The target is a winged helix-turn-helix transcriptional regulator from Pseudomonadota.

Target sequence: MQKNAHRAVELLKCLSNEYRLMLICTLAGGELSVGELNQCMPFLSQSALSQHLAVLRDAGLVNTQRQSQSIVYYLSDSPGLELVEKLNQIYSDAAETE

Starting nanobody, numbered sequentially along the chain: QVQLQESGGGLVQAGGSLRLSCAVSGSTPRIIQMGWYRQAPGKQREFVASIFAGFIIEYRDSVKGRFTISRDNAKNTVYLQMNSLKPEDTAVYYCNAIQKKRSGRDGIPQYWGQGTQVTVSS

Predicted complex (target, then binder):
């Protein structure tokens, strides 16, 4: 069984959601709590946002750290950010030509 | 110094159109998200539209199909085309930008414009 193919498929499944792509882009800028992430994405409820964060955490794309009464999220060392940045490059180049 | 400058607001009859522009000036930013918010008198600022990473677009439900956000990355400018305007769209419209830092994790640089008034009369 090819471990790398399985890992790639699981990563792609996790990234097949536009809100999870947004979360990775946002967390590239630093550690943020759910409340702070919700300020960046006010169109989601905190419960919906937490569910997406759980998917990312379970897939190893984000980590958490307890800070006092809050949990902050940050990107793990994974290929997830590189993939999202590549997608941005591809589609931003197309949008710029329009 | 980084600044967001909105333009294109004004007075328009119901059913009319306006196009708002928001330009980033002062630096060579790595913008990961730009968006529009609005605030009517006595109300909280509310989300209108955003464009993430150049391709992920989100709208407030009440403006879907009427408003279109777009981005010109060469000019570091985002636009909001507002069609079929209604009196309830009357508000000050604010541009917002989120910039990715090149290093460090000390939080996300976030910028707001001063706003542009949109008034829709019946």
């Amino acid at each position: 069984m090819q471990k790398n193919a399985h890992r790639a498929v699981e990563l792609l499944k996790c990234l097949s959601n536009e809100y999870r792509l947004m979360l990775i882009c946002t967390l590239a800028g630093g550690e943020l709590s759910v409340g702070e992430l919700n300020q960046c994405m006010p169109f989601l409820s905190q419960s919906a946002l937490s569910q997406h964060l759980a998917v990312l955490r379970d897939a190893g794309l984000v980590n958490t750290q307890r800070q006092s009464q809050s949990i902050v999220y940050y990107l793990s060392d994974s290929p997830g950010l590189e993939l999202v940045e590549k997608l941005n490059q591809i589609y931003s180049d197309a949008a710029e030509t329009e | 110094q980084v600044q967001l400058q909105e333009s294109g607001g004004g007075l328009v009859q119901a059913g009319g159109s306006l196009r708002l522009s928001c330009a980033v000036s002062g630096s060579t930013p790595r913008i990961i998200q730009m968006g529009w918010y609005r605030q009517a008198p006595g109300k909280q600022r509310e989300f209108v539209a955003s464009i993430f990473a150049g391709f992920i677009i989100e709208y407030r439900d009440s403006v879907k199909g009427r408003f279109t956000i777009s981005r010109d990355n060469a000019k570091n400018t985002v636009y909001l085309q507002m069609n079929s305007l209604k009196p309830e769209d009357t508000a000050v419209y604010y541009c917002n930008a989120i910039q990715k830092k090149r290093s460090g994790r000390d939080g996300i640089p976030q910028y707001w414009g001063q706003g542009t008034q949109v008034t829709v009369s019946s």

All structures and binding outcomes here are computational predictions, and none has been measured.

The first variant puts valine in place of the nanobody's Gly54 and serine in place of Glu58, both in CDR2, with tryptophan in place of Arg105 in CDR3. It underperforms the starting design in silico. Glu58 originally hydrogen-bonds to the target's Tyr19 and lies against Phe43, a reach that serine probably lacks. The variant cannot be placed reliably on the target, so the cause stays uncertain.

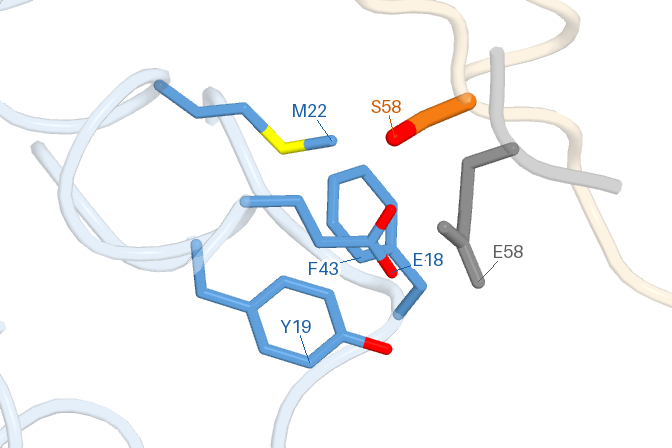
Serine in place of Glu58 near target Glu18, Tyr19, Met22 and Phe43, with the old side chain gray, the new one orange and target residues blue. Dashes in these pictures mark polar contacts in a single prediction; a bond that most other predictions lack is treated as absent in the text.

Tryptophan in place of both Lys100 and Arg105 in CDR3 is predicted to impair binding. Lys100 rests against the target's Ala28, while Arg105 only grazes its Glu31. Two bulky rings may be hard to accommodate here, though no dependable pose emerges to confirm that.

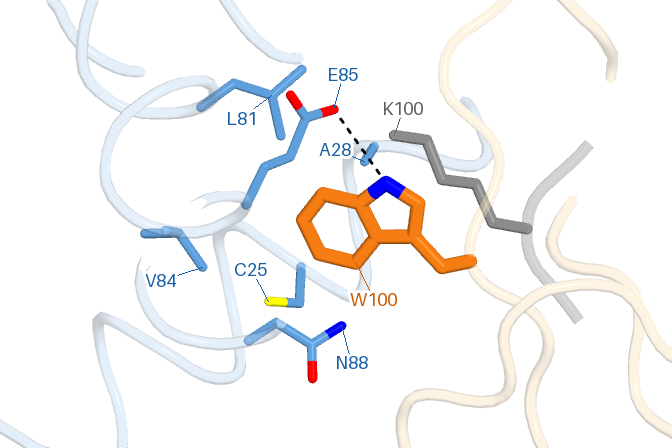
Tryptophan in place of Lys100, with target Cys25, Ala28, Val84 and Asn88.

With lysine in place of Ile57 in CDR2 and arginine in place of Gly107 in CDR3, the nanobody outperforms the start in silico and becomes the working design. Lys57 just brushes the target's Met22, and Arg107 its Glu36. Added positive charge may suit the nearby target glutamates, but the contacts explain little, especially as the binder's Glu58 loses its hold on target Tyr19.

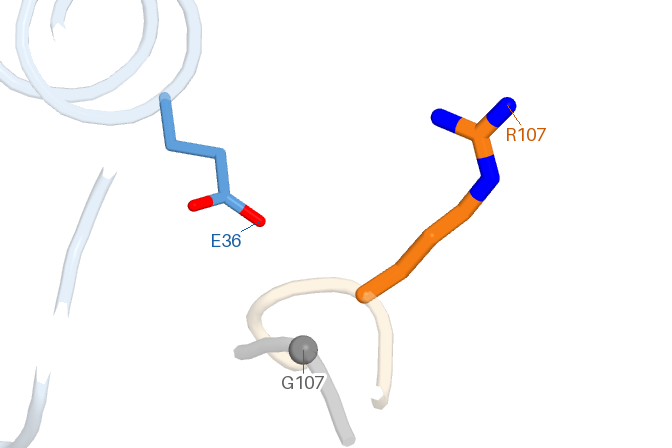
Arginine in place of Gly107 beside target Glu36, with the old binder laid onto the new pose.

Tyrosine in place of Phe55 and aspartate in place of Glu58, both in CDR2, underperform the working design in silico. Phe55 lies along the target's helical Leu87, Asn88 and Tyr91. Tyrosine adds a hydrogen bond to Asn88 but gives up Leu87, and Asp58 bonds to target Tyr19. The pose shifts, taking the binder's Phe52 off target Met41 and Phe43 and its Ile56 off Leu21. The new hydrogen bonds apparently do not repay the lost hydrophobic packing.

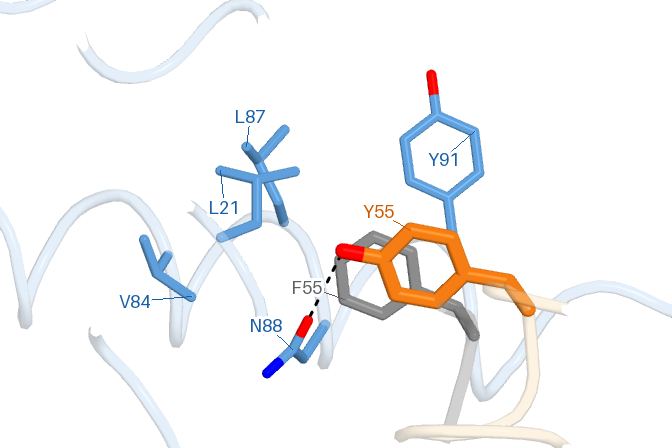
Tyrosine in place of Phe55, with target Leu87, Asn88 and Tyr91.

Next come isoleucine in place of Ala53 and valine in place of Ile56 in CDR2, which are predicted to impair binding severely. Ile53 keeps alanine's contact with the target's Asn88 and adds Cys25. Val56 still meets target Leu21 and Met22, and adds Glu18. These contacts do not account for the drop, though a branched side chain at 53 could crowd the loop.

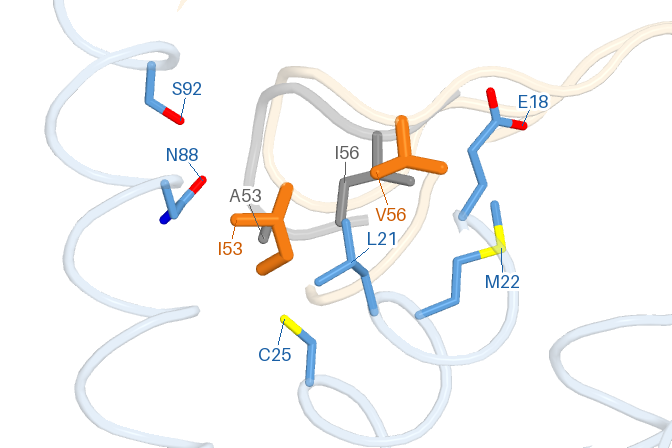
Isoleucine in place of Ala53 and valine in place of Ile56, with target Leu21, Met22, Cys25 and Asn88.

A variant with isoleucine in place of Ser50 and aspartate in place of Glu58 in CDR2 also underperforms badly in silico. Ile50 presses against the target's Phe43, which serine hardly reaches. The shorter Asp58 leaves that ring and hydrogen-bonds to target Tyr19. Both variants with Asp58 fall behind, hinting that glutamate's length matters, but neither tests it alone.

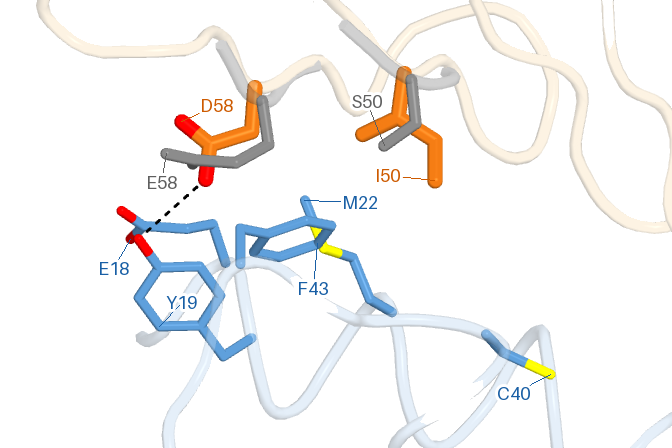
Isoleucine in place of Ser50 and aspartate in place of Glu58, with target Glu18, Tyr19 and Phe43.

Tyrosine in place of Ile56 in CDR2, joined by valine in place of Ile98 and tyrosine in place of Lys100 in CDR3, is predicted to impair binding greatly. In the working design, Ile56 covers the target's Leu21 and Met22, Ile98 meets Cys40, and Lys100 rests on Gly29. Altering all of these leaves no trustworthy pose, and the blame cannot be divided.

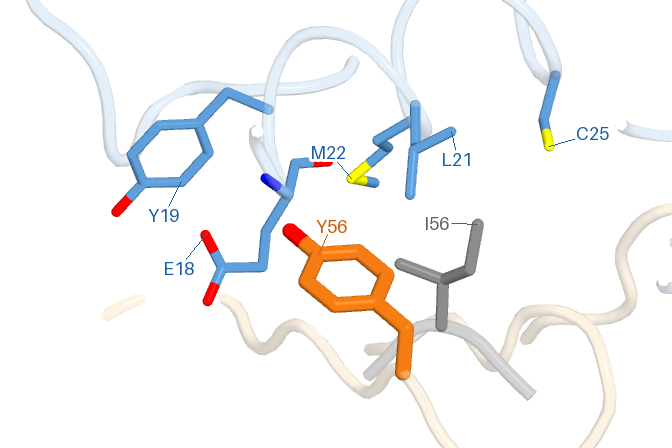
Tyrosine in place of Ile56, with target Glu18, Leu21 and Met22.

Phenylalanine in place of Ile56, with isoleucine back in place of Lys57, underperforms by a wide margin in silico. The ring retains the target's Leu21 and Met22 and extends to Glu18, while position 57 skims Met22 as before. A flat ring may fit this helix less well than isoleucine, or losing the lysine's charge may hurt. The contacts do not distinguish the two.

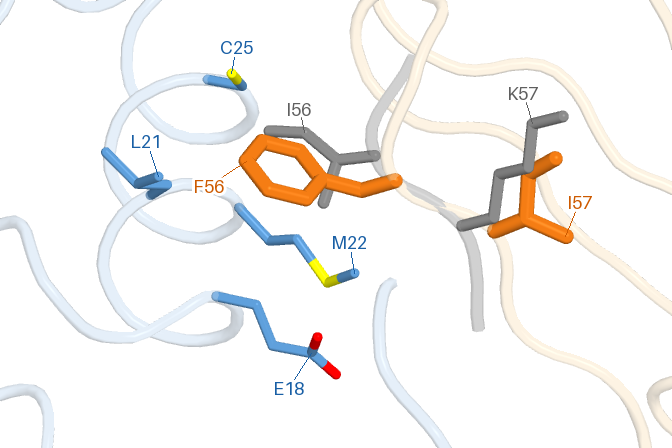
Phenylalanine in place of Ile56 and isoleucine in place of Lys57, with target Glu18, Leu21 and Met22.

Valine in place of both Ile56 and Ile98 is predicted to impair binding. Each substitution removes one carbon. Val56 still reaches the target's Leu21 and Met22, along with Glu18, but Val98 loses steady contact with target Cys40. This suggests that position 98 needs isoleucine's length, although position 56 may share the cost.

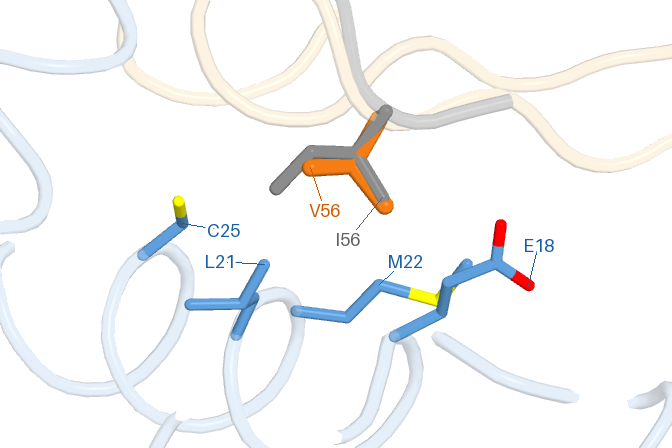
Valine in place of Ile56, with target Glu18, Leu21 and Met22.

The nanobody underperforms heavily in silico with tryptophan in place of Phe52 and glutamate in place of Ala53 in CDR2. Phe52 nestles among the target's Met22, Met41 and Phe43, between a helix and a loop, and Ala53 sits against its Asn88. A larger ring and a charged neighbor could each disturb this fit, but the variant's placement is too uncertain to tell.

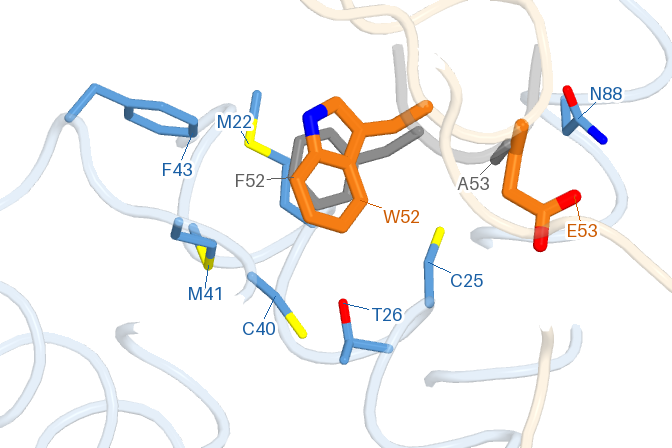
Tryptophan in place of Phe52 and glutamate in place of Ala53, with target Met22, Met41, Phe43 and Asn88.

Leucine in place of Ile32 in CDR1, together with valine in place of both Phe52 and Phe55, is predicted to impair binding. Leu32 loosens the contact with the target's Thr26 and Gly29. Val52 keeps target Met22 and gains Cys25 but loses Met41 and Phe43, while Val55 trades Leu87 for Ser92. The valines seem too short to cover the hydrophobic surface that the rings do.

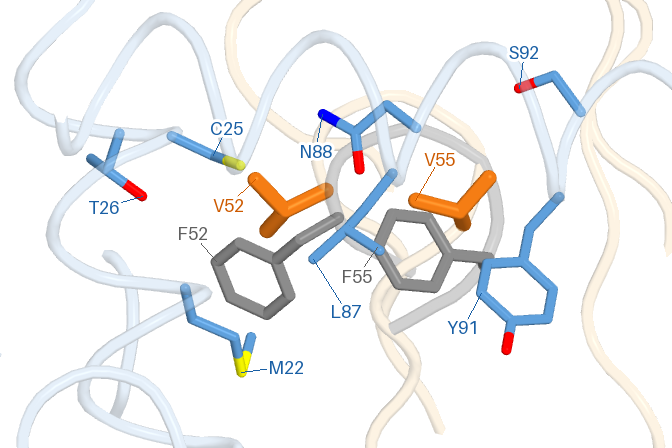
Valine in place of Phe52 and Phe55, with target Met22, Cys25, Leu87, Asn88 and Tyr91.

Glutamate in place of Ser50 and lysine in place of Ala53 underperform in silico. Glu50 makes only glancing contact with the target's Cys40, Pro42 and Phe43, and Lys53 moves from target Asn88 to Cys25. The binder's Gln33 gains a hydrogen bond to target Thr26, but neither new charge finds a salt bridge. Shedding water beside these nonpolar residues is probably costly for them.

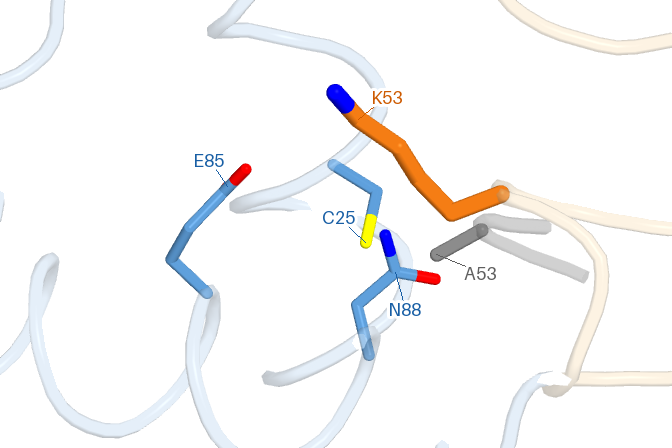
Lysine in place of Ala53, with target Cys25, Glu85 and Asn88.

Pairing lysine in place of Ala53 with leucine in place of Phe55 is predicted to impair binding sharply. Both original residues lean on the target's Asn88, and Phe55 also spans Leu87 and Tyr91. No convincing pose is found, perhaps because both supports on that helix change together.

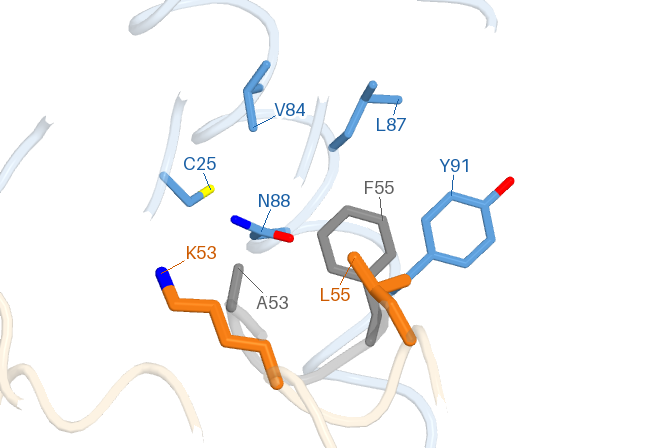
Lysine in place of Ala53 and leucine in place of Phe55, with target Leu87, Asn88 and Tyr91.

Leucine in place of Phe52 and glycine in place of Phe55 give a variant that underperforms markedly in silico. It lacks both the ring facing the target's Met22, Met41 and Phe43 and the ring along Leu87 and Tyr91. Its position on the target is unresolved, consistent with these aromatics anchoring CDR2.

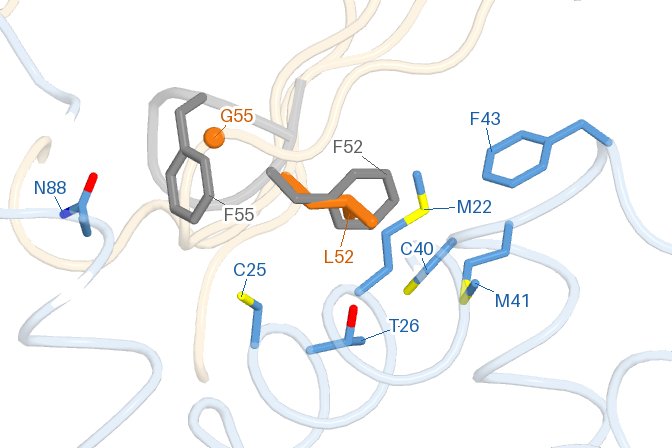
Leucine in place of Phe52 and glycine in place of Phe55 near target Met22, Met41, Phe43 and Asn88, with the variant laid onto the earlier design's pose.

Binding is predicted to be impaired by alanine in place of Ile56 combined with leucine in place of Gln110 in CDR3. Alanine keeps the target's Met22 but misses Leu21, and position 110 scarcely meets target Gln39 with either residue. The pose shifts and new contacts form, including a hydrogen bond from the binder's Tyr37 to the Gln39 backbone. They seem not to make up for the thinner packing at 56.

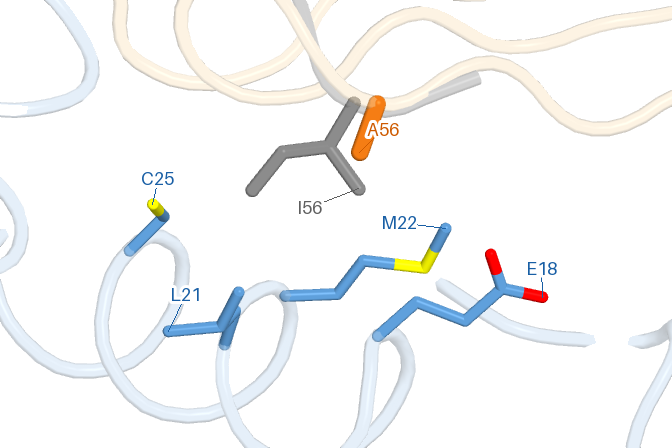
Alanine in place of Ile56, with target Leu21 and Met22.

Tryptophan in place of Ile56, alongside lysine in place of Asp106 in CDR3, underperforms drastically in silico. Removing the acid near the target's Glu36 might be expected to help, but Asp106 makes only marginal contact there. Tryptophan may be too bulky against target Leu21 and Met22, though no reliable pose is available to check.

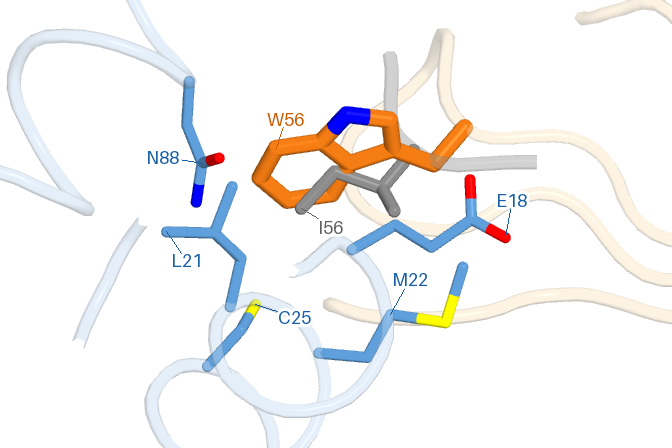
Tryptophan in place of Ile56, with target Glu18, Leu21 and Met22.

Serine in place of Ala53, tyrosine in place of Lys100 and serine in place of Lys101 are together predicted to impair binding. Ser53 adds a hydrogen bond to the target's Asn88, but CDR3 loosens. Lys101 forms a salt bridge with target Glu36, lies against Leu32 and hydrogen-bonds to the backbone of Gly29 and Glu31. Ser101 loses all this and, like Tyr100, merely grazes Gly29. That lost network is the likeliest cause.

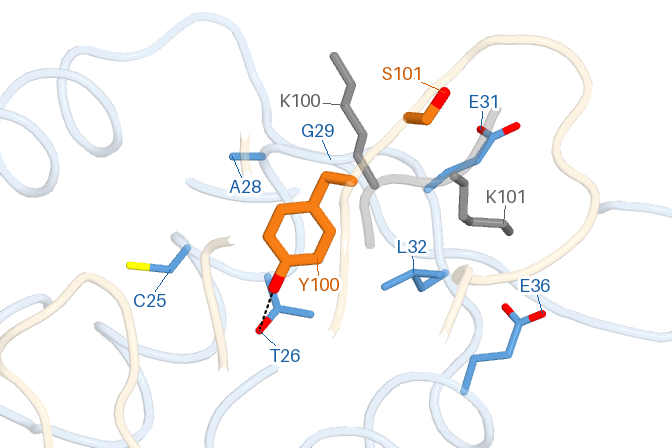
Tyrosine in place of Lys100 and serine in place of Lys101, with target Gly29, Glu31, Leu32 and Glu36.

With histidine in place of Lys100 and proline in place of Gly104 in CDR3, the variant outperforms in silico and takes over as the working design. Where lysine simply rests on the target's Gly29, histidine hydrogen-bonds to the backbone of Gly29 and Gly30 and reaches Leu32. Its compact polar ring seems suited to this loop. Pro104 hardly meets the target but may stiffen CDR3, so the credit could be shared. The pose also shifts, restoring the bond from the binder's Glu58 to target Tyr19.

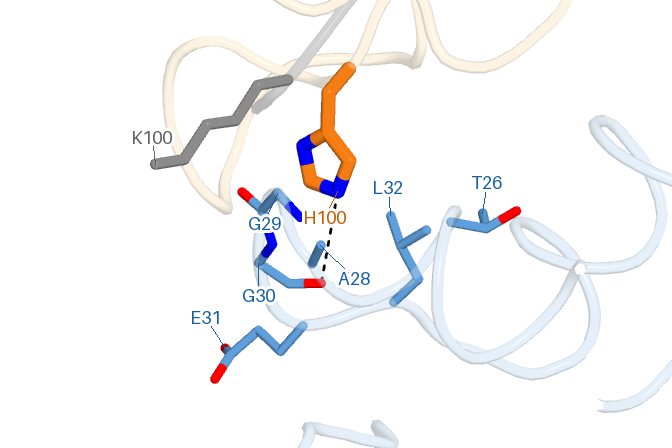
Histidine in place of Lys100, with target Gly29, Gly30 and Leu32.

Alanine in place of Pro29 and valine in place of Gln33 in CDR1, plus leucine in place of Gln99 in CDR3, are predicted to improve binding and are carried forward. Val33 replaces glutamine's hydrogen bond to the backbone of target Cys40 with nonpolar contact, and the binder's Phe52 now meets Cys40 too. A tighter hydrophobic cluster is a plausible explanation. Positions 29 and 99 make no lasting target contact before or after, but could act indirectly.

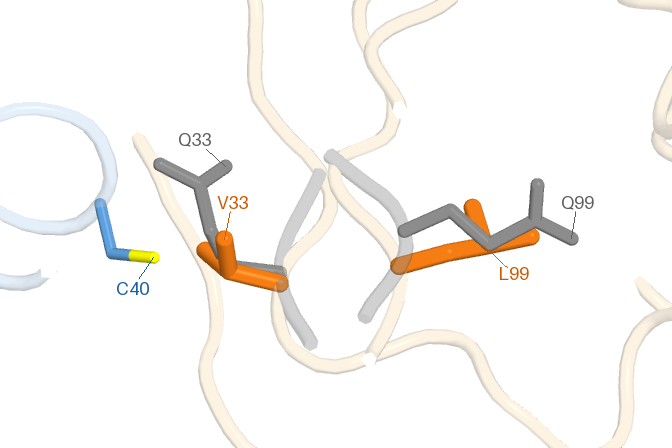
Valine in place of Gln33 and leucine in place of Gln99, with target Cys40.

This last variant is the best overall. It carries Ala29, Val33, Lys57, Leu99, His100, Pro104 and Arg107, has a confidently modelled interface, and far outperforms the start in silico.

Final sequence: QVQLQESGGGLVQAGGSLRLSCAVSGSTARIIVMGWYRQAPGKQREFVASIFAGFIKEYRDSVKGRFTISRDNAKNTVYLQMNSLKPEDTAVYYCNAILHKRSPRDRIPQYWGQGTQVTVSS

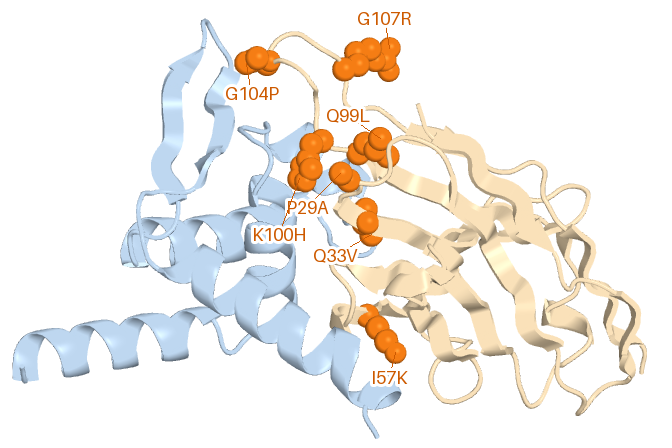
The final complex, with the target pale blue, the binder pale orange and side chains that differ from the start shown as orange spheres.

Because the substitutions come in groups, preferences at single positions remain inferences. In CDR2, the predictions favor a hydrophobic core: Phe52 against the target's Met22, Cys40, Met41 and Phe43, Phe55 along its Leu87, Asn88 and Tyr91, and Ile56 on its Leu21 and Met22. Small Ala53 and Gly54 sit close to target Asn88, with Gly54 hydrogen-bonding through its backbone. Glu58 reaches target Tyr19 and Phe43, and is favored over shorter residues despite the like charge of target Glu18.

Around target Cys40, the predictions favor branched nonpolar side chains, as in the binder's Ile32, Val33 and Ile98. CDR3 fares best with histidine at 100 beside target Gly29, a positive Lys101 paired with target Glu36, and Ile108 against target Leu32.

The predictions argue against replacing either CDR2 phenylalanine, enlarging or shrinking Ile56, putting bulk or charge at 50 or 53, and placing tyrosine or tryptophan at 100. An extra hydrogen bond is not enough to rescue the variants that give up hydrophobic packing or the Lys101 salt bridge.